The target is an NlpC/P60 family protein from Candidatus Marinimicrobia: MNRYKNTLTVLITLIILSGCAGMKPSPKYTSDKSGSRKSSPVANRKSKNMPPLSVATRLSSPIKLSMLNSINRYKGVPYKWGGDTMKGMDCSGFTMKVYGESANKTIPHHAASQYKLGTKVSRKRLKFGDLVFFRDIESKGVSHVGIYIGNEEFVHASLSKGVVTSSMKQPYYAKRYVSARRLLR

The starting design is a 70-residue minibinder: SKEEERNRLMREAQVKFIADYLKKHPDFAKEFAAGGSGGPPSPLQRAFRDEFNKSQDENYDRIKAEQAAQ

Backbone model:
Amino acid sequence: MNRYKNTLTVLITLIILSGCAGMKPSPKYTSDKSGSRKSSPVANRKSKNMPPLSVATRLSSPIKLSMLNSINRYKGVPYKWGGDTMKGMDCSGFTMKVYGESANKTIPHHAASQYKLGTKVSRKRLKFGDLVFFRDIESKGVSHVGIYIGNEEFVHASLSKGVVTSSMKQPYYAKRYVSARRLLR
Amino acid sequence: SKEEERNRLMREAQVKFIADYLKKHPDFAKEFAAGGSGGPPSPLQRAFRDEFNKSQDENYDRIKAEQAAQ
């Protein structure tokens, strides 16, 4: 095939990957997830990586254990604007669903509105469950939200990969990071 | 599990839908390529999101029905 078709295909692929996440394939973690398509044992990843019950008990809160279970259940759910079900979720729909079912805490289905909740938390004091906010992803301003899970990682609904774990150190997210909010005591 | 497989198939269908949509809508493809310009969604962006969501709903129903027939 001619080079113009290949160039257009590459451009479209890069733009699609840059949707919610705006990702390049370089991020260390998302590449691994993409590369496992041919692997039949998708459940293998979740089952093997799920912390044992004793580790979950050390998270010290029934709410945090419930939240971990909720997050793990939604991993892989595809992206859908305005969505909040297993059929598809957007970023604030994912966080709203997790907080509602795991912490009995109603939060709005809108990232910028969620950004006004709770107590502001500095980057170095992040804890599991904190909401992490990013600007200029789906739209200008505070437009994207995920749930911090430790080790500089967060789970969020991304356009290109659905509900997925990403690194806060990845340049795309690091450049767009705004702040975090703590809603759990 | 059937749910994890459905999620994977949904994401594959999503990528194809977006690629096909951008080919059919060169004016939106230019806007999409320019990246996040900020501000509220344009009429082209709203149309894209509506068609994207419709496609996702149709794919979910189709894939779930196909899995049930297995």

The site consists mainly of target loops, including G76 to W81, M86, K87 and L159, with strand residue K161 and a hydrophobic helix near the N-terminus. Of the binder's three helices, the first and third make most of the contacts. All structures and effects described here come from structure prediction, and none has been measured.

What happens with M10V, which shortens a helix 1 methionine resting against target P78? Predicted affinity rises sharply, and this mutant becomes the incumbent, the design on which further mutations are made. Valine still touches P78, but the binder shifts, bringing its N7 and R11 onto that proline too. Binder Q14 moves its hydrogen bond from the backbone of target L159 to that of Y79, which binder Q56 releases. The compact side chain probably lets helix 1 settle more snugly.

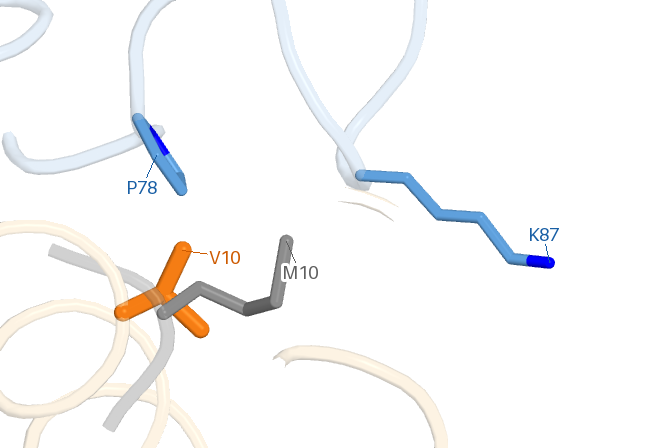
M10V is shown near target P78 and K87, with the old side chain in gray, the new one in orange and target residues in blue. Here and below, any dashes link polar atoms that lie close in one sampled model; a bond that most other predictions lack is treated as absent in the text.

Binder R11 hydrogen-bonds to the target's G76 backbone and lies against P78 and K161, while binder D57 forms a salt bridge with target K80. What does R11A/D57S do? Predicted binding is much weaker. Alanine only grazes target S160 and K161, and serine replaces the salt bridge with a hydrogen bond. Lost reach and lost charge pairing could both contribute.

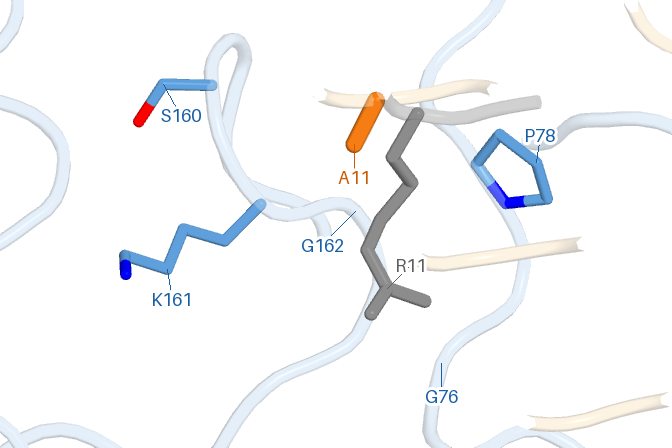
R11A is shown with target G76, P78, S160 and K161.

How does Q14I/D61Q fare, given that binder Q14 bonds to the backbone of target Y79 and binder D61 only brushes target K87? It is expected to reduce affinity greatly. The mutant cannot be placed reliably on the target, so its contacts are unknown. Isoleucine may leave a backbone polar group without a partner, but neither mutation is tested alone.

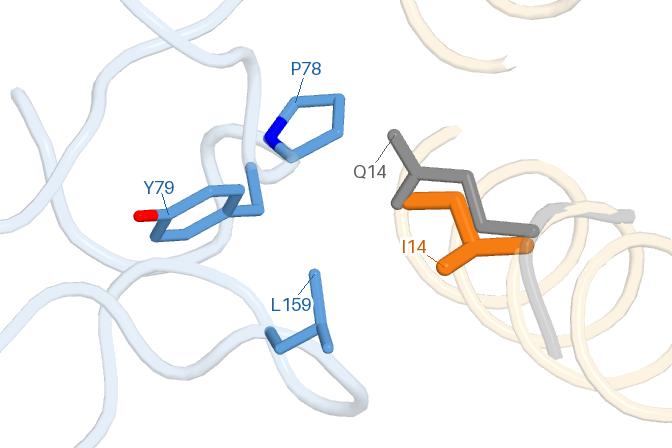
Q14I is overlaid on the incumbent's pose beside target P78, Y79 and L159.

In helix 3, Q56 leans on target K80 and hydrogen-bonds to the K87 backbone. What follows from Q56E? Predicted affinity falls steeply, and no dependable pose emerges. Glutamate has nearly the shape of glutamine but cannot donate a hydrogen bond. The position may need a neutral donor facing the backbone, even with target lysines nearby.

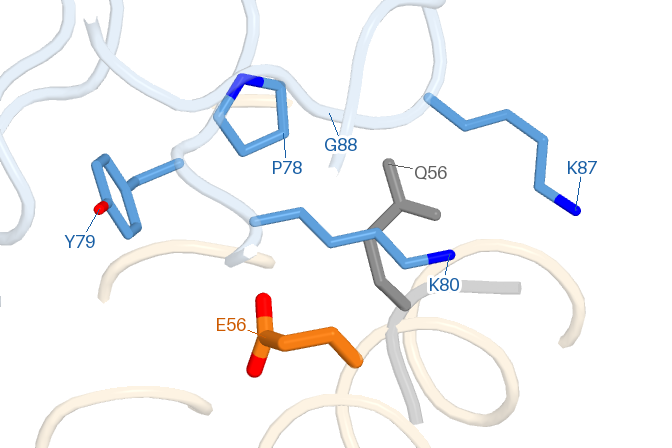
Q56E appears among target Y79, K80, K87 and G88.

What if R11M alone replaces the arginine that meets target G76, P78 and K161? The mutation is predicted to diminish binding. Methionine preserves the packing against P78 and K161 but makes no hydrogen bond to G76, and binder Q14 loses its bond to target Y79. This suggests that a long hydrophobic side chain does only part of arginine's job.

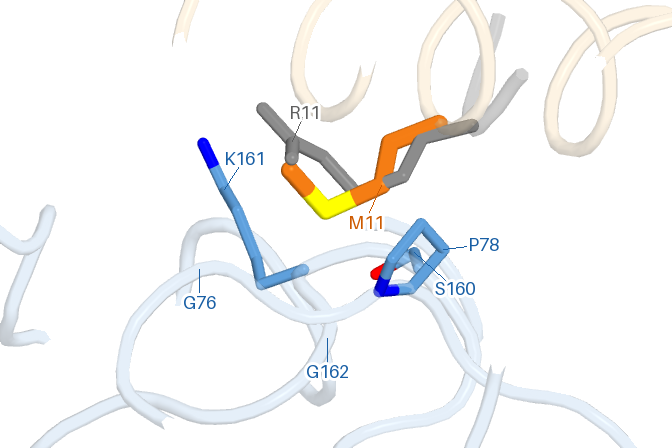
R11M is drawn beside target G76, P78 and K161.

Binder F32 in helix 2 touches target L159, and binder R49 in helix 3 lies against target W81. How does F32L/R49A compare with the incumbent? Predicted binding is weaker. Leucine finds no lasting contact, whereas alanine still reaches W81, and the pose moves so that binder F48 meets L159. Smaller side chains probably cover this hydrophobic surface less well, though either mutation could be responsible.

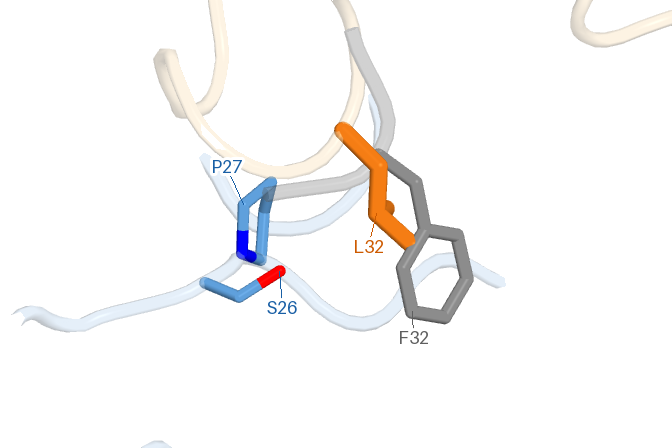
F32L is shown near target S26 and P27, with the incumbent overlaid on the mutant's pose.

What comes of N7T/G38W, where binder N7 sits against target G76 and P78, and binder loop residue G38 scarcely reaches target K140? A large fall in predicted affinity follows. Threonine keeps P78 but loses G76, while tryptophan lies against K140. A β-branched residue may suit this spot in helix 1 poorly, or the loop may need glycine's flexibility.

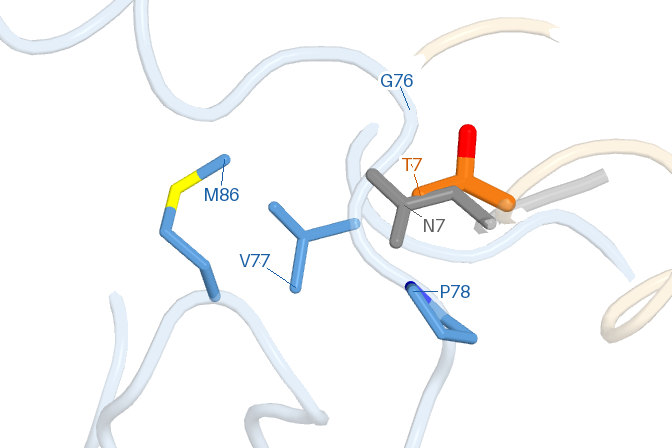
N7T appears with target G76, V77, P78 and M86.

Binder N53 nestles against target K80 and W81 and hydrogen-bonds to the W81 backbone. What is the effect of N53Y? It is predicted to diminish binding severely, leaving the binder without a trustworthy placement. The aromatic ring is probably too large for this position and unable to reproduce the short amide's backbone bond.

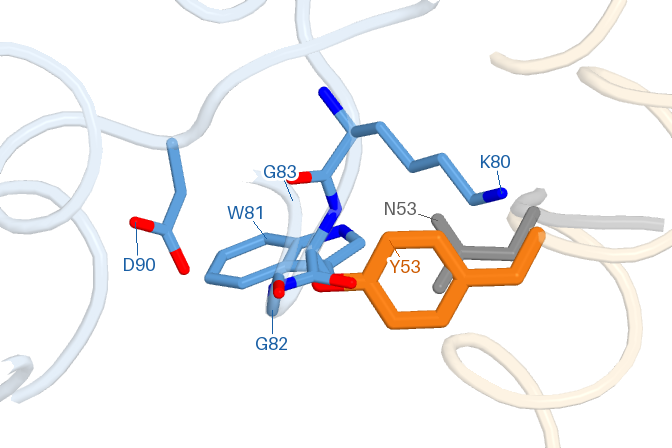
N53Y is overlaid on the incumbent's pose near target K80, W81, G82 and D90.

How does the interface respond to N7Y/I18F, which enlarges the helix 1 residues touching target G76 and P78 (position 7) and L159 (position 18)? Predicted affinity falls. Tyrosine adds target V77 to its contacts and phenylalanine retains L159, but the binder shifts. Its Q14, F32 and Q56 lose their contacts with target Y79, L159 and K80, respectively. The added bulk seems to gain local packing at the expense of the wider fit.

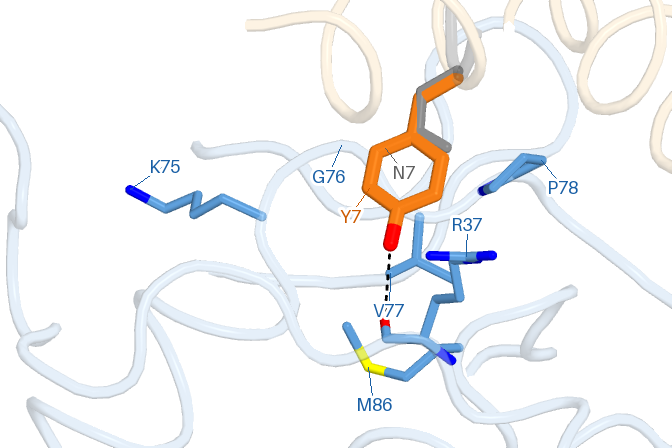
N7Y is shown by target G76, V77 and P78, with the incumbent superimposed on the mutant's pose.

Does P40T matter, at a binder loop proline with no consistent target contact? Predicted binding is essentially unchanged, so the incumbent still carries only M10V. Threonine also stays clear of the target, which probably explains the tolerance.

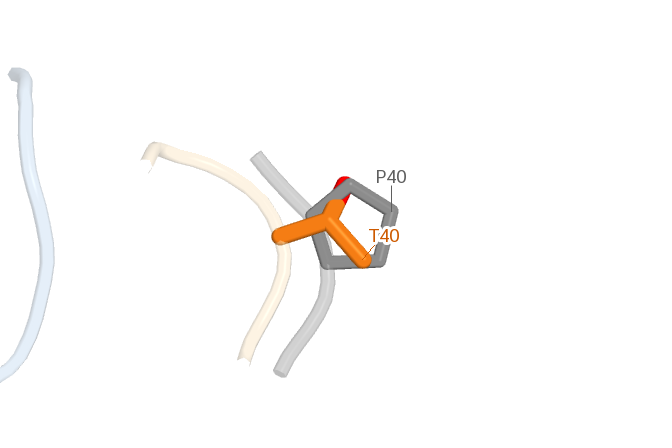
P40T is shown with no target residue close enough to draw.

And what of A33V, at a helix 2 alanine that just grazes target T7? Predicted affinity stays about level, and the mutation is not kept. The pose shifts, and valine makes no persistent contact, so its extra hydrophobic surface appears to go unused.

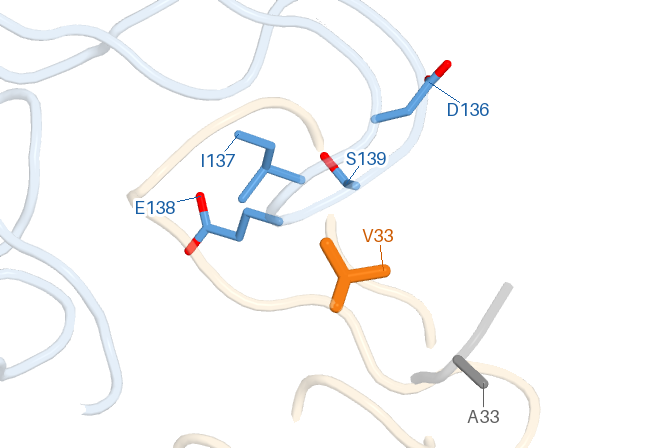
A33V appears near target D136 to S139, with the incumbent overlaid on the mutant's pose.

Neither L22 in binder helix 1 nor G39 in the binder's loop holds a steady target contact in the incumbent. What does L22F/G39P bring? It is expected to enhance affinity, and M10V/L22F/G39P becomes the incumbent. Binder F22 and I18 now meet I15 on the target's hydrophobic helix, and binder A33 meets target L11. Binder P39 lightly touches target K140, to which the backbone of binder A34 gains a hydrogen bond.

The larger ring may help engage that helix while proline steadies the loop, but their shares cannot be separated. The bond from binder Q14 to target Y79 disappears here too, so its loss alone is unlikely to explain the earlier setbacks.

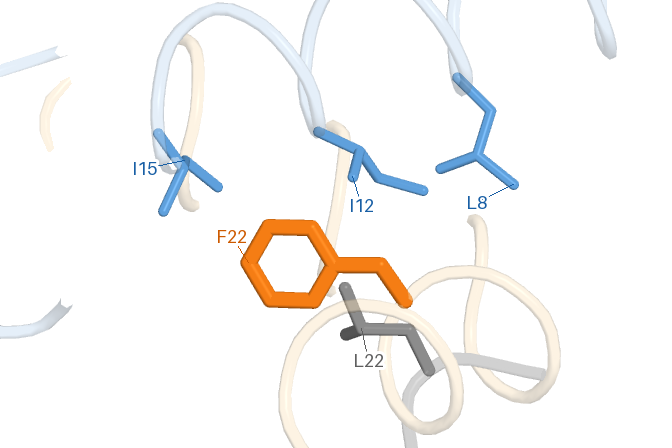
L22F is drawn with target L8, I12 and I15.

What changes with L44R/Y60W, when binder L44 has no regular target partner and binder Y60 rests on target K87? Predicted binding is about as strong as before, and the incumbent stays. Arginine finds no lasting partner either, and tryptophan takes over the contact with K87, apparently doing the same job as tyrosine.

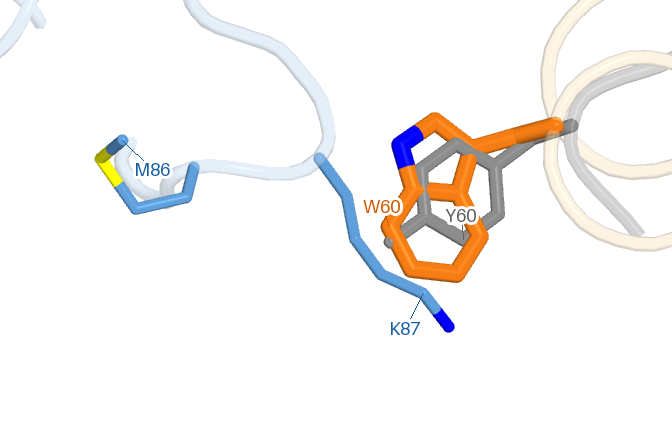
Y60W, from the double mutant, is shown beside target M86 and K87.

How does D57W play out, at the binder aspartate paired with target K80? Predicted affinity falls a long way. Tryptophan lies against the lysine but cannot form the salt bridge, and binder F22, A33 and F48 lose their contacts with target I15, L11 and L159, respectively. Charge pairing probably helps hold the binder in position, a reading consistent with the earlier mutant containing D57S.

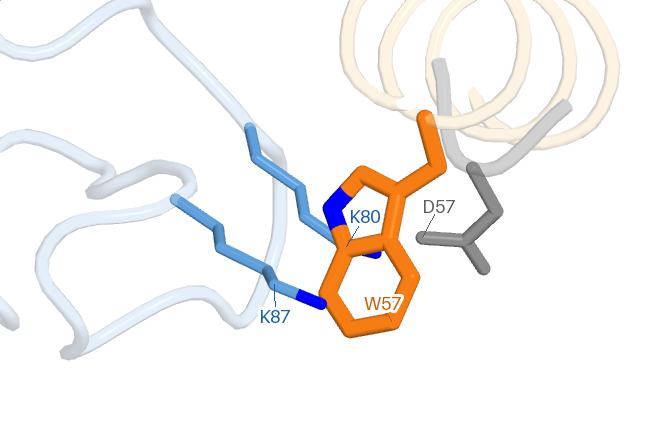
D57W appears next to target K80 and K87.

What does Y60W do by itself, replacing the tyrosine that lies on target K87? It leaves predicted affinity much the same and is not adopted. Tryptophan again contacts K87, suggesting that either aromatic ring can cover the lysine's aliphatic stem.

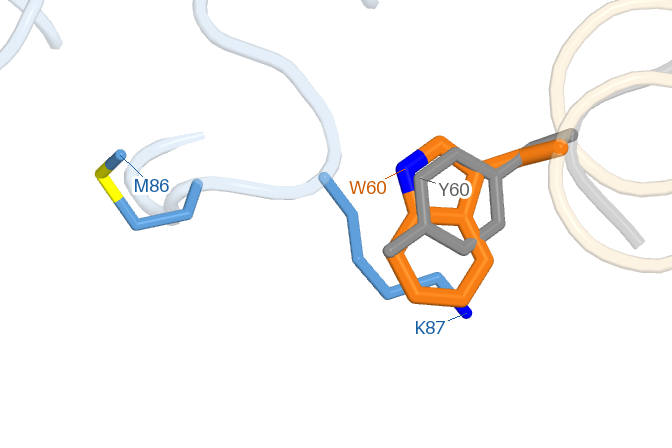
The single mutation Y60W is shown with target M86 and K87.

The best design overall is M10V/L22F/G39P, with a confidently modelled interface and much stronger predicted binding than the start: SKEEERNRLVREAQVKFIADYFKKHPDFAKEFAAGGSGPPPSPLQRAFRDEFNKSQDENYDRIKAEQAAQ

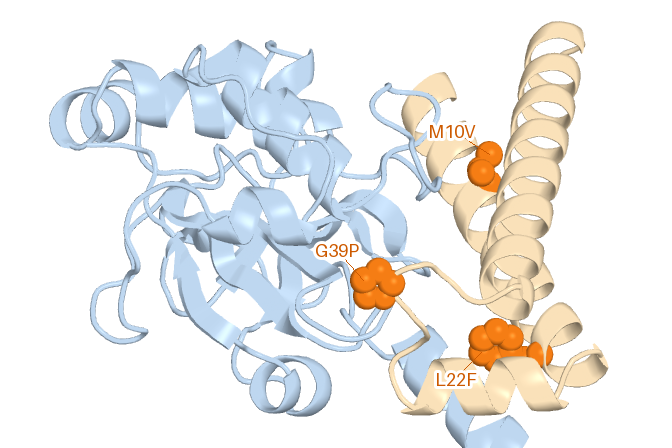
The final complex shows the target in pale blue and the binder in pale orange, with the side chains from M10V, L22F and G39P as orange spheres.

The predictions favor a binder that fits closely around the target loop from G76 to W81. In helix 1, that means a compact hydrophobic valine at position 10 against target P78, flanked by N7 and by an arginine at 11 that both packs and bonds to the target backbone. In helix 3, they favor neutral amides at 53 and 56 for the backbones of target W81 and K87, and an aspartate at 57 for target K80. Tyrosine and tryptophan serve about equally at binder position 60.

Hydrophobic contacts complete the modelled interface. Binder F48 and F52, neither of them varied, cover target W81 and L159, and binder I18 and F32 also meet L159. Phenylalanine at binder position 22, facing target I15, is favored together with proline at 39. The predictions argue against bulky rings at 53 or 57, a negative charge at 56, and trading the polar tip of binder R11 for packing alone. A new contact is worth pursuing mainly when those polar anchors stay in place.